# A nanobody against the strands and helices of a glyoxylase family protein

The binder covered a patch of β-strands and neighboring helices on a glyoxylase family protein from Flavobacteriaceae, where glycines and hydrophobic side chains lay among charged residues.

Target sequence: MIKRDTVMRVGRPTDHLEEITKMYVEGLGFEVIGGFDGHSNFSGRMVGHPKHHYHLEFTTHTNEKAGRAPSLENLLIFYVSNETEYKNAISRISNSGFKKVKSFNPYWEGGAQTFEDLDGYRVVINNGESPF

Starting nanobody: QVQLQESGGGLVQAGESLRLSCAASGGTFNIFLMGWFRQAPGKEREFVASILSNGTAFYAMDFVKGRFTISRDNSKNTLYLQMNSLKPEDTAVYYCAALKKYGGEVVLAEDRYWGQGTQVTVSS

Backbone model:
């Protein structure tokens, strides 16, 4: 059963393993919390906060290209309701290689900003509480 | 068991530099990730920088990245932190940490090994 305390990992493929990892560490304030090299032709980096309920994993394959994000709607959405922390989050992500973009879904144009990583995947920083 | 021993802390004036060292001993040296953390009085321990065995470095903040440089010497199992242009807000106990490679996947951060810490004090 997926329960309240079940940890979620979000997997993302990349052809730029170290570069994408640096973007998320610097841009979102994560740390590298794990990784591996050359396991069954994969290398991986996990980023997040230790013992948190979620983290990201970036993987690269020796022989297969990951390509770019398949859609403009593959989003990670972070709710940062504190105004000072919101402004700091925007500043950090803006200075870490992410490109600010117009959201494909207009819902995210109000009270939020959308950023695209080097692989075309998108992050939304929302200045509100999670609705759930 | 891995044992980590920090050295190189001390009292310095703002604008000066320090180099911290962390010697690893006492176990297998299959260390995947080493890092520096710091804890200022009354605050939680925070990530400063980490480095993979292949030499790839990661930094917590832009101002730290521009002033601090992490490095490691795998032949000596020693981690370094070069801290330049020190500011009073860098005053903290600095801790070395190591994460061992575990099978085909690194075990998450609760299995990290920690040093005892070294005090860095930067006066204005």
């Amino acid at each position: 059963m997926i329960k309240r305390d079940t940890v979620m990992r979000v997997g993302r493929p990349t052809d730029h393993l170290e570069e994408i990892t640096k973007m998320y560490v610097e841009g979102l304030g994560f740390e590298v919390i794990g990784g591996f090299d050359g396991h069954s032709n994969f290398s991986g980096r996990m980023v997040g906060h230790p013992k948190h309920h979620y983290h990201l994993e970036f993987t690269t394959h020796t022989n297969e290209k990951a390509g770019r994000a398949p859609s403009l709607e593959n989003l990670l959405i972070f709710y940062v309701s504190n105004e000072t922390e919101y402004k700091n989050a925007i500043s950090r992500i803006s200075n870490s290689g992410f490109k600010k973009v117009k959201s494909f879904n207009p819902y995210w144009e109000g009270g939020a900003q959308t950023f695209e990583d080097l692989d075309g995947y998108r992050v939304v920083i929302n200045n509100g509480e999670s609705p759930f | 068991q891995v044992q980590l021993q920090e050295s190189g802390g001390g009292l310095v004036q703002a604008g000066e530099s320090l180099r911290l060292s962390c010697a690893a001993s006492g176990g297998t040296f299959n260390i995947f990730l080493m890092g520096w953390f710091r804890q200022a009085p009354g605050k939680e321990r925070e990530f400063v920088a980490s480095i993979l065995s292949n030499g790839t470095a990661f930094y917590a903040m832009d101002f730290v990245k521009g002033r601090f440089t992490i490095s490691r010497d795998n032949s000596k199992n020693t981690l370094y932190l070069q801290m330049n242009s020190l500011k009073p807000e860098d005053t903290a106990v600095y801790y070395c940490a190591a994460l061992k490679k575990y099978g085909g996947e690194v075990v998450l951060a609760e299995d990290r090994y920690w040093g005892q810490g070294t005090q860095v004090t930067v006066s204005s």

Structures and binding effects alike were computed predictions, and none was measured. Residues are numbered sequentially, without an antibody numbering scheme. Each variant was made from the incumbent, the best binder so far, and compared with it.

## 1. Leu33Tyr

Leu33 in CDR1 rested against target Val32. Checked in silico, tyrosine looked like a downgrade. It kept the same partner, so the contacts did not explain the loss, though the larger ring may have fitted less well.

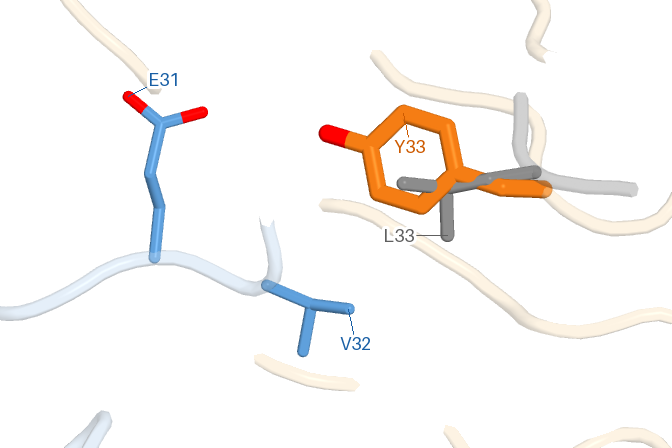
Leu33Tyr beside target Glu31 and Val32, with the old side chain gray, the new one orange and target residues blue. The close-ups each come from a single predicted structure, whose polar contacts are dashed; the text follows the consensus of the predictions, so the two can differ.

## 2. Leu33Tyr/Leu108Lys/Arg112Lys

Leu33 met target Val32, while in CDR3 Leu108 grazed target Ile33 and His55, and Arg112 formed a salt bridge with target Glu31. The mutations left a far weaker predicted binder, with no reliable pose. Lysine preserves arginine's charge but lacks its branched hydrogen-bonding group, which may have compounded the tyrosine's cost.

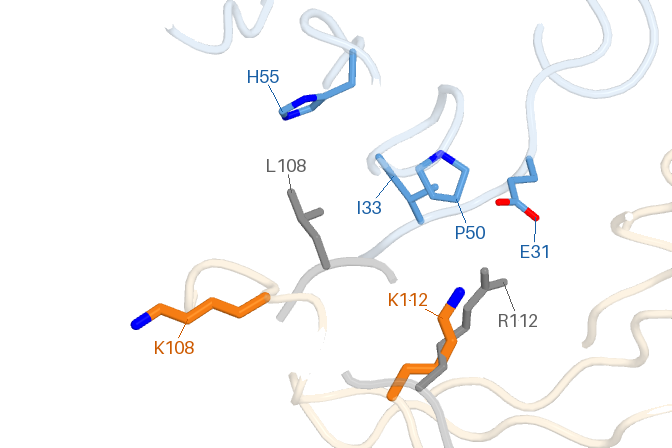
Arg112Lys and Leu108Lys near target Glu31, Ile33, Pro50 and His55.

## 3. Glu105Gly/Val107Ala

In CDR3, Glu105 paired with target Arg9 and touched Met46, but lay near the target's like-charged Glu57. Val107 brushed target Ile33. The model suggested that the mutations might render the binder more potent, and the variant became the incumbent.

Ala107 and Ala109 now made backbone-to-backbone hydrogen bonds with target Gly35 and Ile33, respectively, and the Gly104 backbone bonded to target His39. Smaller side chains probably let the loop settle along the strand, outweighing the lost salt bridge and some lost packing. Neither mutation was tested alone.

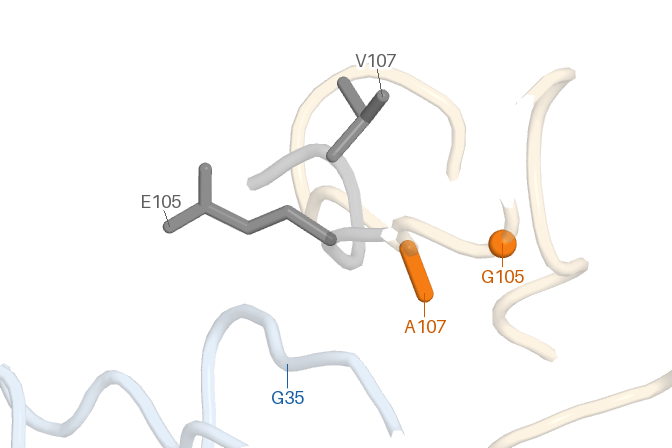
Glu105Gly/Val107Ala near target Gly35, with the old binder laid onto the new pose.

## 4. Phe32Trp

Phe32 in CDR1 lay against target Gly35 and Arg45. Checked computationally, tryptophan looked like an upgrade and was kept. It additionally covered target Val32 and Gly34 and hydrogen-bonded to Asp37. Glycines leave the backbone exposed, which probably suited a broad indole carrying its own hydrogen-bond donor. Elsewhere, binder Met61 reached target Glu26 and Asn95, and binder Lys101 paired with Asp37, although binder Asn54 lost a bond to target Glu18.

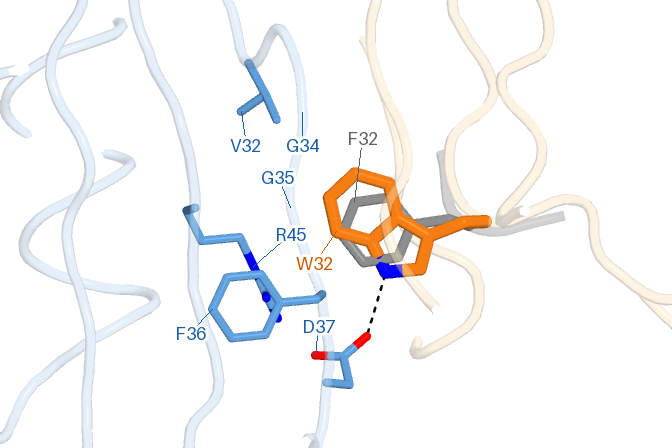
Phe32Trp against target Val32, Gly34, Gly35, Asp37 and Arg45.

## 5. Tyr59Arg

Tyr59 in CDR2 only skimmed target Val25 and Glu26. Arginine left the binder far weaker in the prediction, without a dependable pose. Such light contacts did not explain this; the tyrosine may have supported the nanobody's own structure.

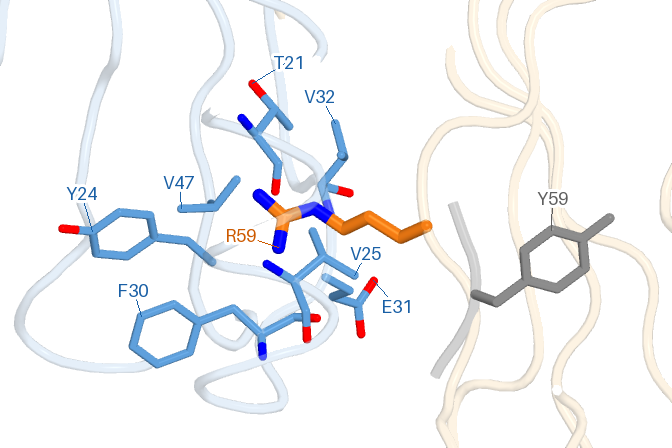
Tyr59Arg laid onto the earlier pose, near target Thr21, Tyr24, Val25 and Phe30.

## 6. Trp32Lys/Leu33Trp/Ala57Asp

Trp32 covered the target's glycines and bonded to Asp37, Leu33 met target Val32, and Ala57 in CDR2 grazed target Lys22. The mutations were predicted to render the binder far less potent. No trustworthy pose emerged, plausibly because a flat ring was lost and its neighbor enlarged.

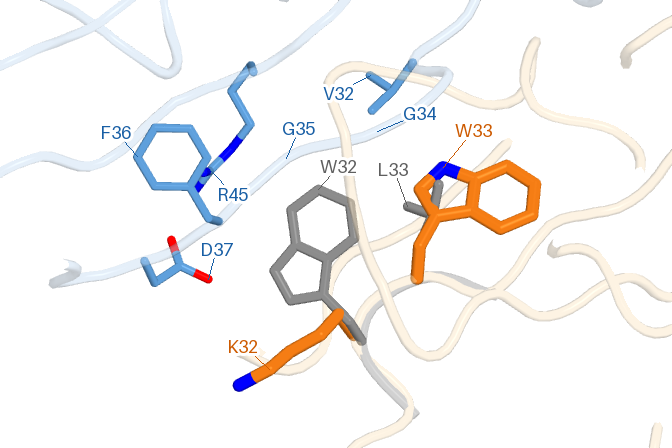
Trp32Lys and Leu33Trp laid onto the earlier pose, near target Val32, Gly35 and Asp37.

## 7. Leu33Trp

Leu33, still against target Val32, was changed alone. In silico, tryptophan looked like a large downgrade. It scarcely reached Val32, binder Trp32 lost that contact, and binder Met61 left the target's helices. As with tyrosine, the ring seemed too bulky for this position.

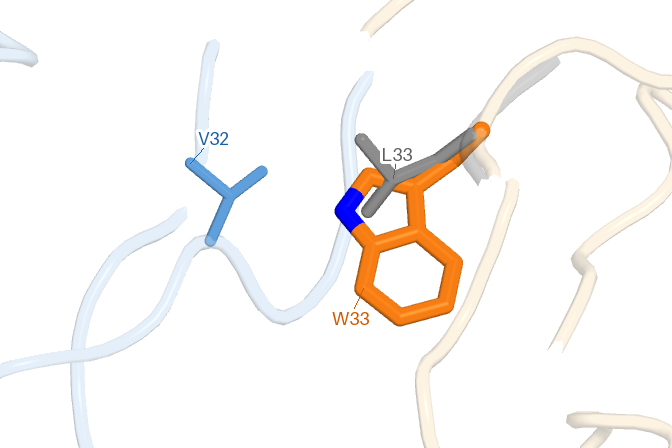
Leu33Trp beside target Val32.

## 8. Tyr59Gly/Gly105Phe/Val106Arg

Tyr59 brushed target Val25 and Glu26, while Gly105 and Val106 skimmed target Gly35 and Phe36. The mutations left a much weaker modelled binder. Neither new CDR3 side chain found a steady partner, and binder Met61 lost target Glu26. Added loop bulk or removal of the tyrosine could have been responsible.

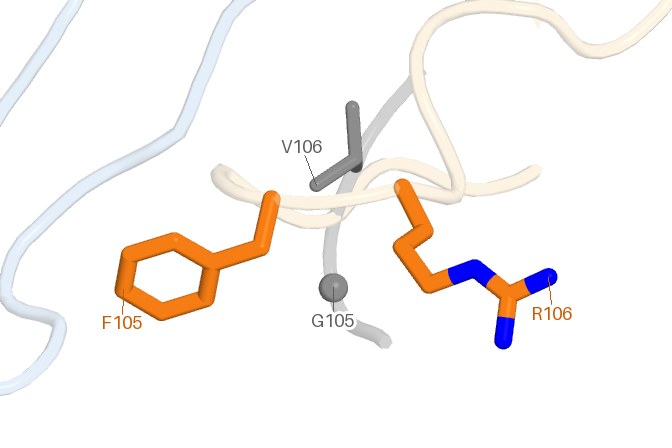
Gly105Phe and Val106Arg, with the old binder laid onto the new pose.

## 9. Tyr59Thr/Leu99Gln

Tyr59 lightly touched target Val25 and Glu26, and Leu99 in CDR3 grazed target Ile33. The calculation suggested that the pair might render the binder less potent. Both positions stayed marginal, while binder Ala109 gained target Pro50 and binder Arg112 bonded to the target's Val32 backbone. These gains left the decline unexplained.

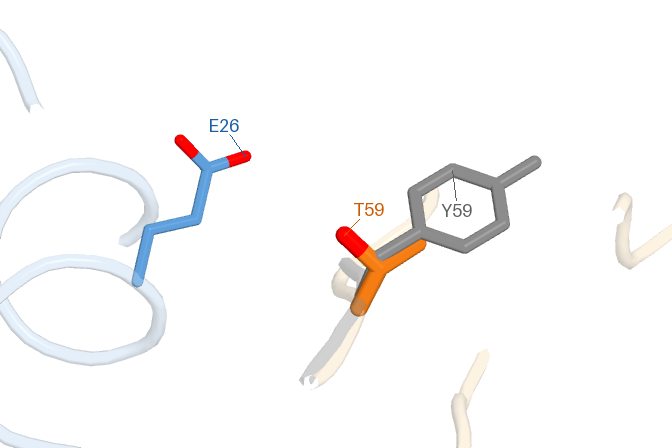
Tyr59Thr beside target Glu26.

## 10. Phe29Ser/Ser53Trp/Lys101Ala

Phe29 in CDR1 and Ser53 in CDR2 had no steady partners, whereas Lys101 in CDR3 formed a salt bridge with target Asp37. Checked in silico, the variant looked like an upgrade and became the incumbent.

Trp53 packed against Asp37 and hydrogen-bonded to it, and binder Asn54 regained target Glu18. Ser29 and Ala101 made no lasting contact. The indole plausibly more than replaced the salt bridge, although its contribution was not isolated.

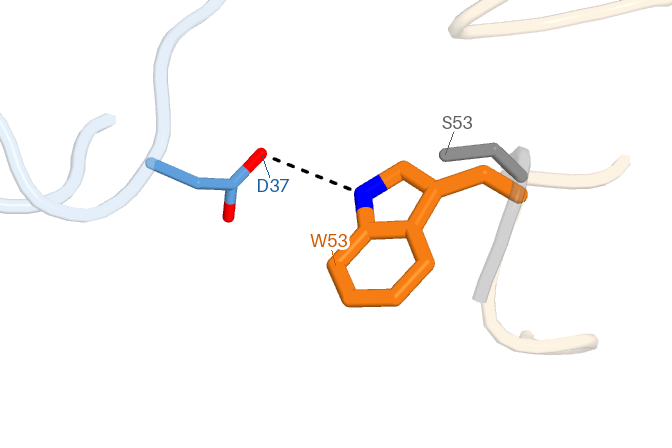
Ser53Trp beside target Asp37.

## 11. Trp53Lys/Asn54Tyr/Val106Arg

Trp53 and Asn54 bonded to target Asp37 and Glu18, respectively, and Val106 brushed target Gly35 and Phe36. The mutations left predicted binding far weaker. Tyr54 took over Asp37, but Lys53 found no stable partner and binder Leu52 lost target Arg45. Arg106 lay near target Arg9, probably adding repulsion.

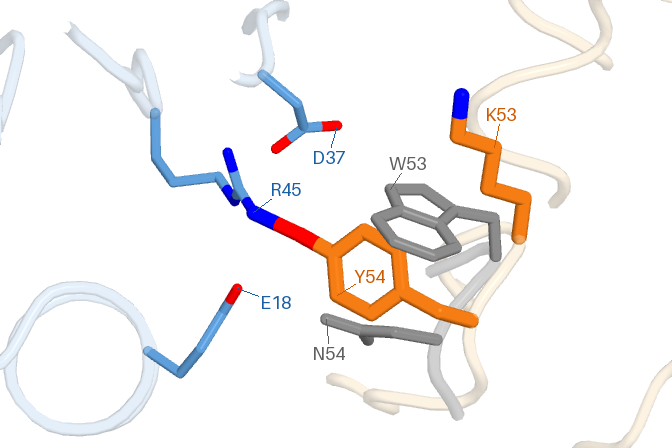
Asn54Tyr and Trp53Lys near target Glu18, Asp37 and Arg45.

## 12. Arg112Asn

Arg112 paired with target Glu31. Asparagine was predicted to render the binder much less potent. Shorter and neutral, it made no steady contact, and the bridge from binder Asp62 to target Arg92 also disappeared. The arginine probably helped anchor the whole pose.

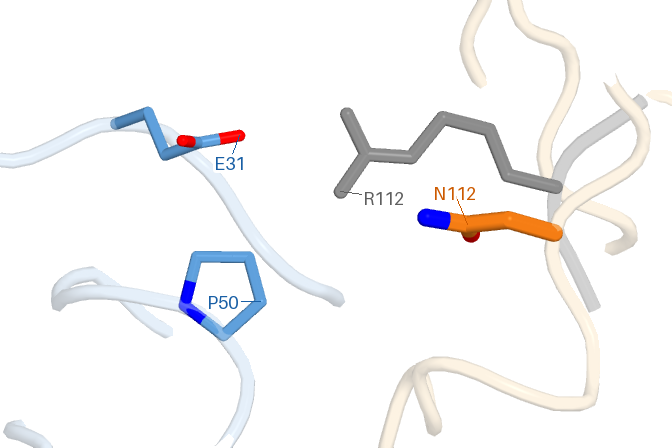
Arg112Asn near target Glu31 and Pro50.

## 13. Trp32Phe/Ala109Gly

Trp32 spanned the target's glycine patch and bonded to Asp37, while Ala109 held target Ile33 through packing and a backbone bond. Checked computationally, the pair looked like a severe downgrade. Phe32 touched target Gly35, Phe36 and Arg45 but lost Val32, Gly34 and Asp37. Gly109 disengaged, perhaps because removing its methyl group loosened the loop.

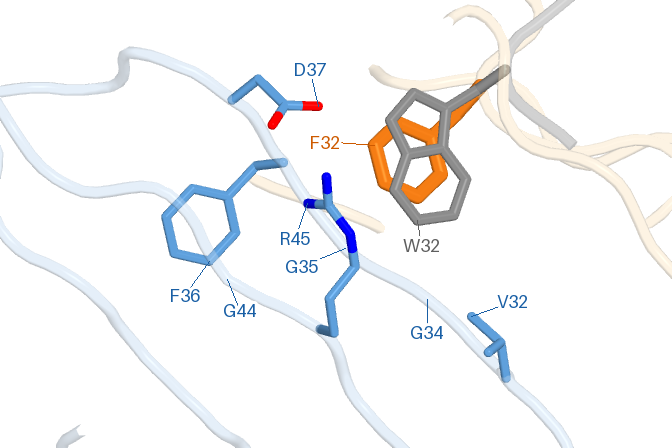
Trp32Phe near target Val32, Gly35, Phe36, Asp37 and Arg45.

## 14. Gly104Asp

The Gly104 backbone hydrogen-bonded to target His39. Aspartate left an about equally good predicted binder, and the incumbent stayed. Asp104 only grazed His39, suggesting that the bond contributed little.

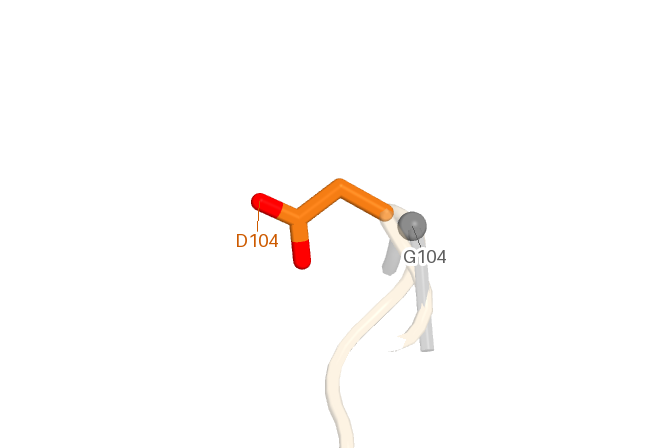
Gly104Asp in the binder.

## 15. Leu52Tyr/Ala57Tyr/Gly104Asp

Leu52 in CDR2 rested on target Arg45, Ala57 brushed target Lys22, and Gly104 bonded to target His39. Modelling suggested that the mutations might render the binder far less potent. Tyr52 bonded to Arg45, and binder Tyr57 and Tyr59 engaged the helix bearing target Glu18. However, binder Trp53 lost Asp37 and Asn54 lost Glu18, so the added rings apparently displaced more useful contacts.

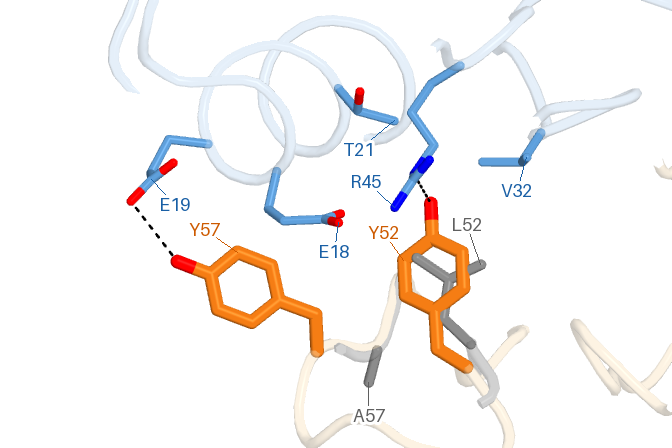
Leu52Tyr and Ala57Tyr near target Glu18, Thr21 and Arg45.

## 16. Trp32Tyr/Ala107Tyr/Ala109Gly

Trp32 covered the target's glycines, while Ala107 and Ala109 paired with the backbone of target Gly35 and Ile33. In silico, the variant looked like a large downgrade. Tyr32 hydrogen-bonded to target Asp37, Arg45 and the Phe36 backbone but packed less broadly. Binder positions 107 and 109 disengaged, and Asn54 and Gly104 lost their bonds. Polar gains seemingly could not replace strand pairing and packing.

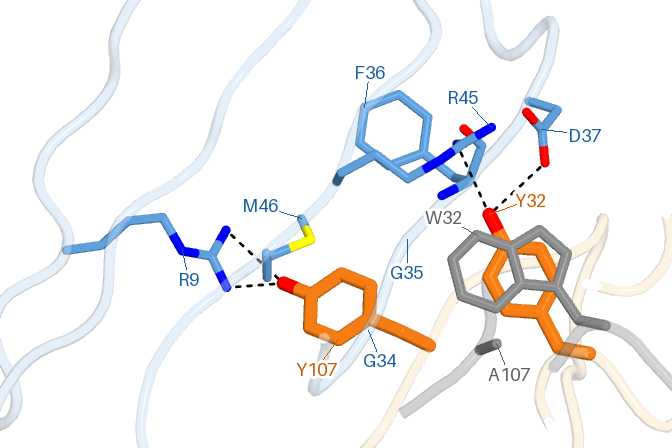
Trp32Tyr and Ala107Tyr near target Gly35, Phe36, Asp37 and Arg45.

## 17. Tyr59His/Gly104Leu/Val106Thr

Tyr59 skimmed target Val25 and Glu26, Gly104 bonded to target His39, and Val106 grazed target Gly35 and Phe36. The mutations left a weaker computed binder. Leu104 packed against His39 in place of the bond, and the light contacts persisted. Framework Met61 and Asp62 lost target Asn95 and Arg92, possibly through the nearby change at position 59.

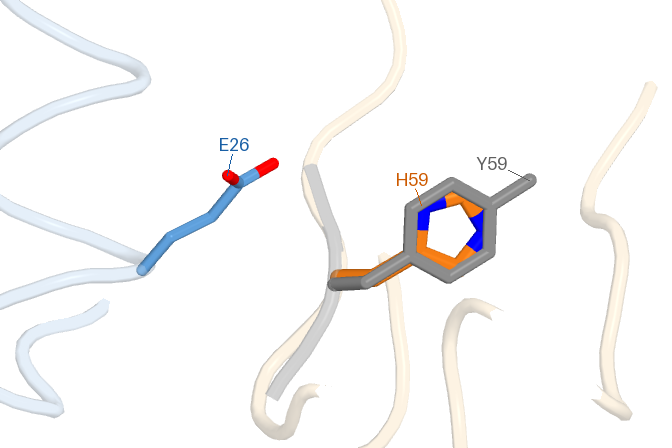
Tyr59His beside target Glu26.

## 18. Trp53Glu/Asn54His/Arg112Tyr

Trp53, Asn54 and Arg112 engaged target Asp37, Glu18 and Glu31, respectively. The mutations were predicted to render the binder far less potent, and no reliable pose emerged. Removing the salt bridge while introducing an acid near Asp37 probably suited this acidic surface poorly.

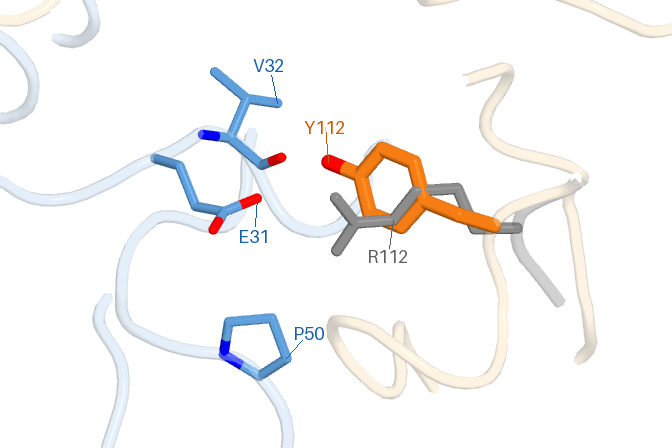
Arg112Tyr laid onto the earlier pose, near target Glu31, Val32 and Pro50.

## What the predictions favored

Variant 10 was the best overall, with far better predicted binding than the start. It carried Phe29Ser/Phe32Trp/Ser53Trp/Lys101Ala/Glu105Gly/Val107Ala.

Final nanobody: QVQLQESGGGLVQAGESLRLSCAASGGTSNIWLMGWFRQAPGKEREFVASILWNGTAFYAMDFVKGRFTISRDNSKNTLYLQMNSLKPEDTAVYYCAALKAYGGGVALAEDRYWGQGTQVTVSS

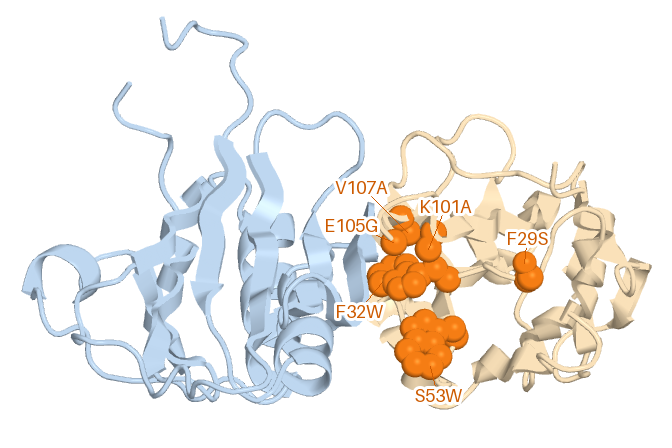
The final complex, with the target pale blue, the binder pale orange and side chains differing from the start as orange spheres.

The predictions favored small CDR3 residues at 105, 107 and 109, with the alanines pairing along the target backbone at Gly35 and Ile33. They favored a broad indole at binder position 32 over the target's glycines, beside a modest leucine at 33. The target's acids were met by donors or positive charge: Asp37 by Trp32 and Trp53, Glu18 by Asn54, and Glu31 by Arg112. Single mutations supported the choices at 32, 33 and 112; the others rested on combined changes.

Binder Phe37, Phe47, Leu52, Phe58 and Met61 supplied further packing, and Asp62 paired with target Arg92, though none was varied alone.

The predictions disfavored aromatics at binder position 33, loss of Arg112, and combinations adding bulk at 105–107 or at 52 and 57. Every variant replacing Tyr59 also fared worse, despite its light contact. New contacts were a poor trade when they came at the cost of strand pairing or left the target's acids without their established partners.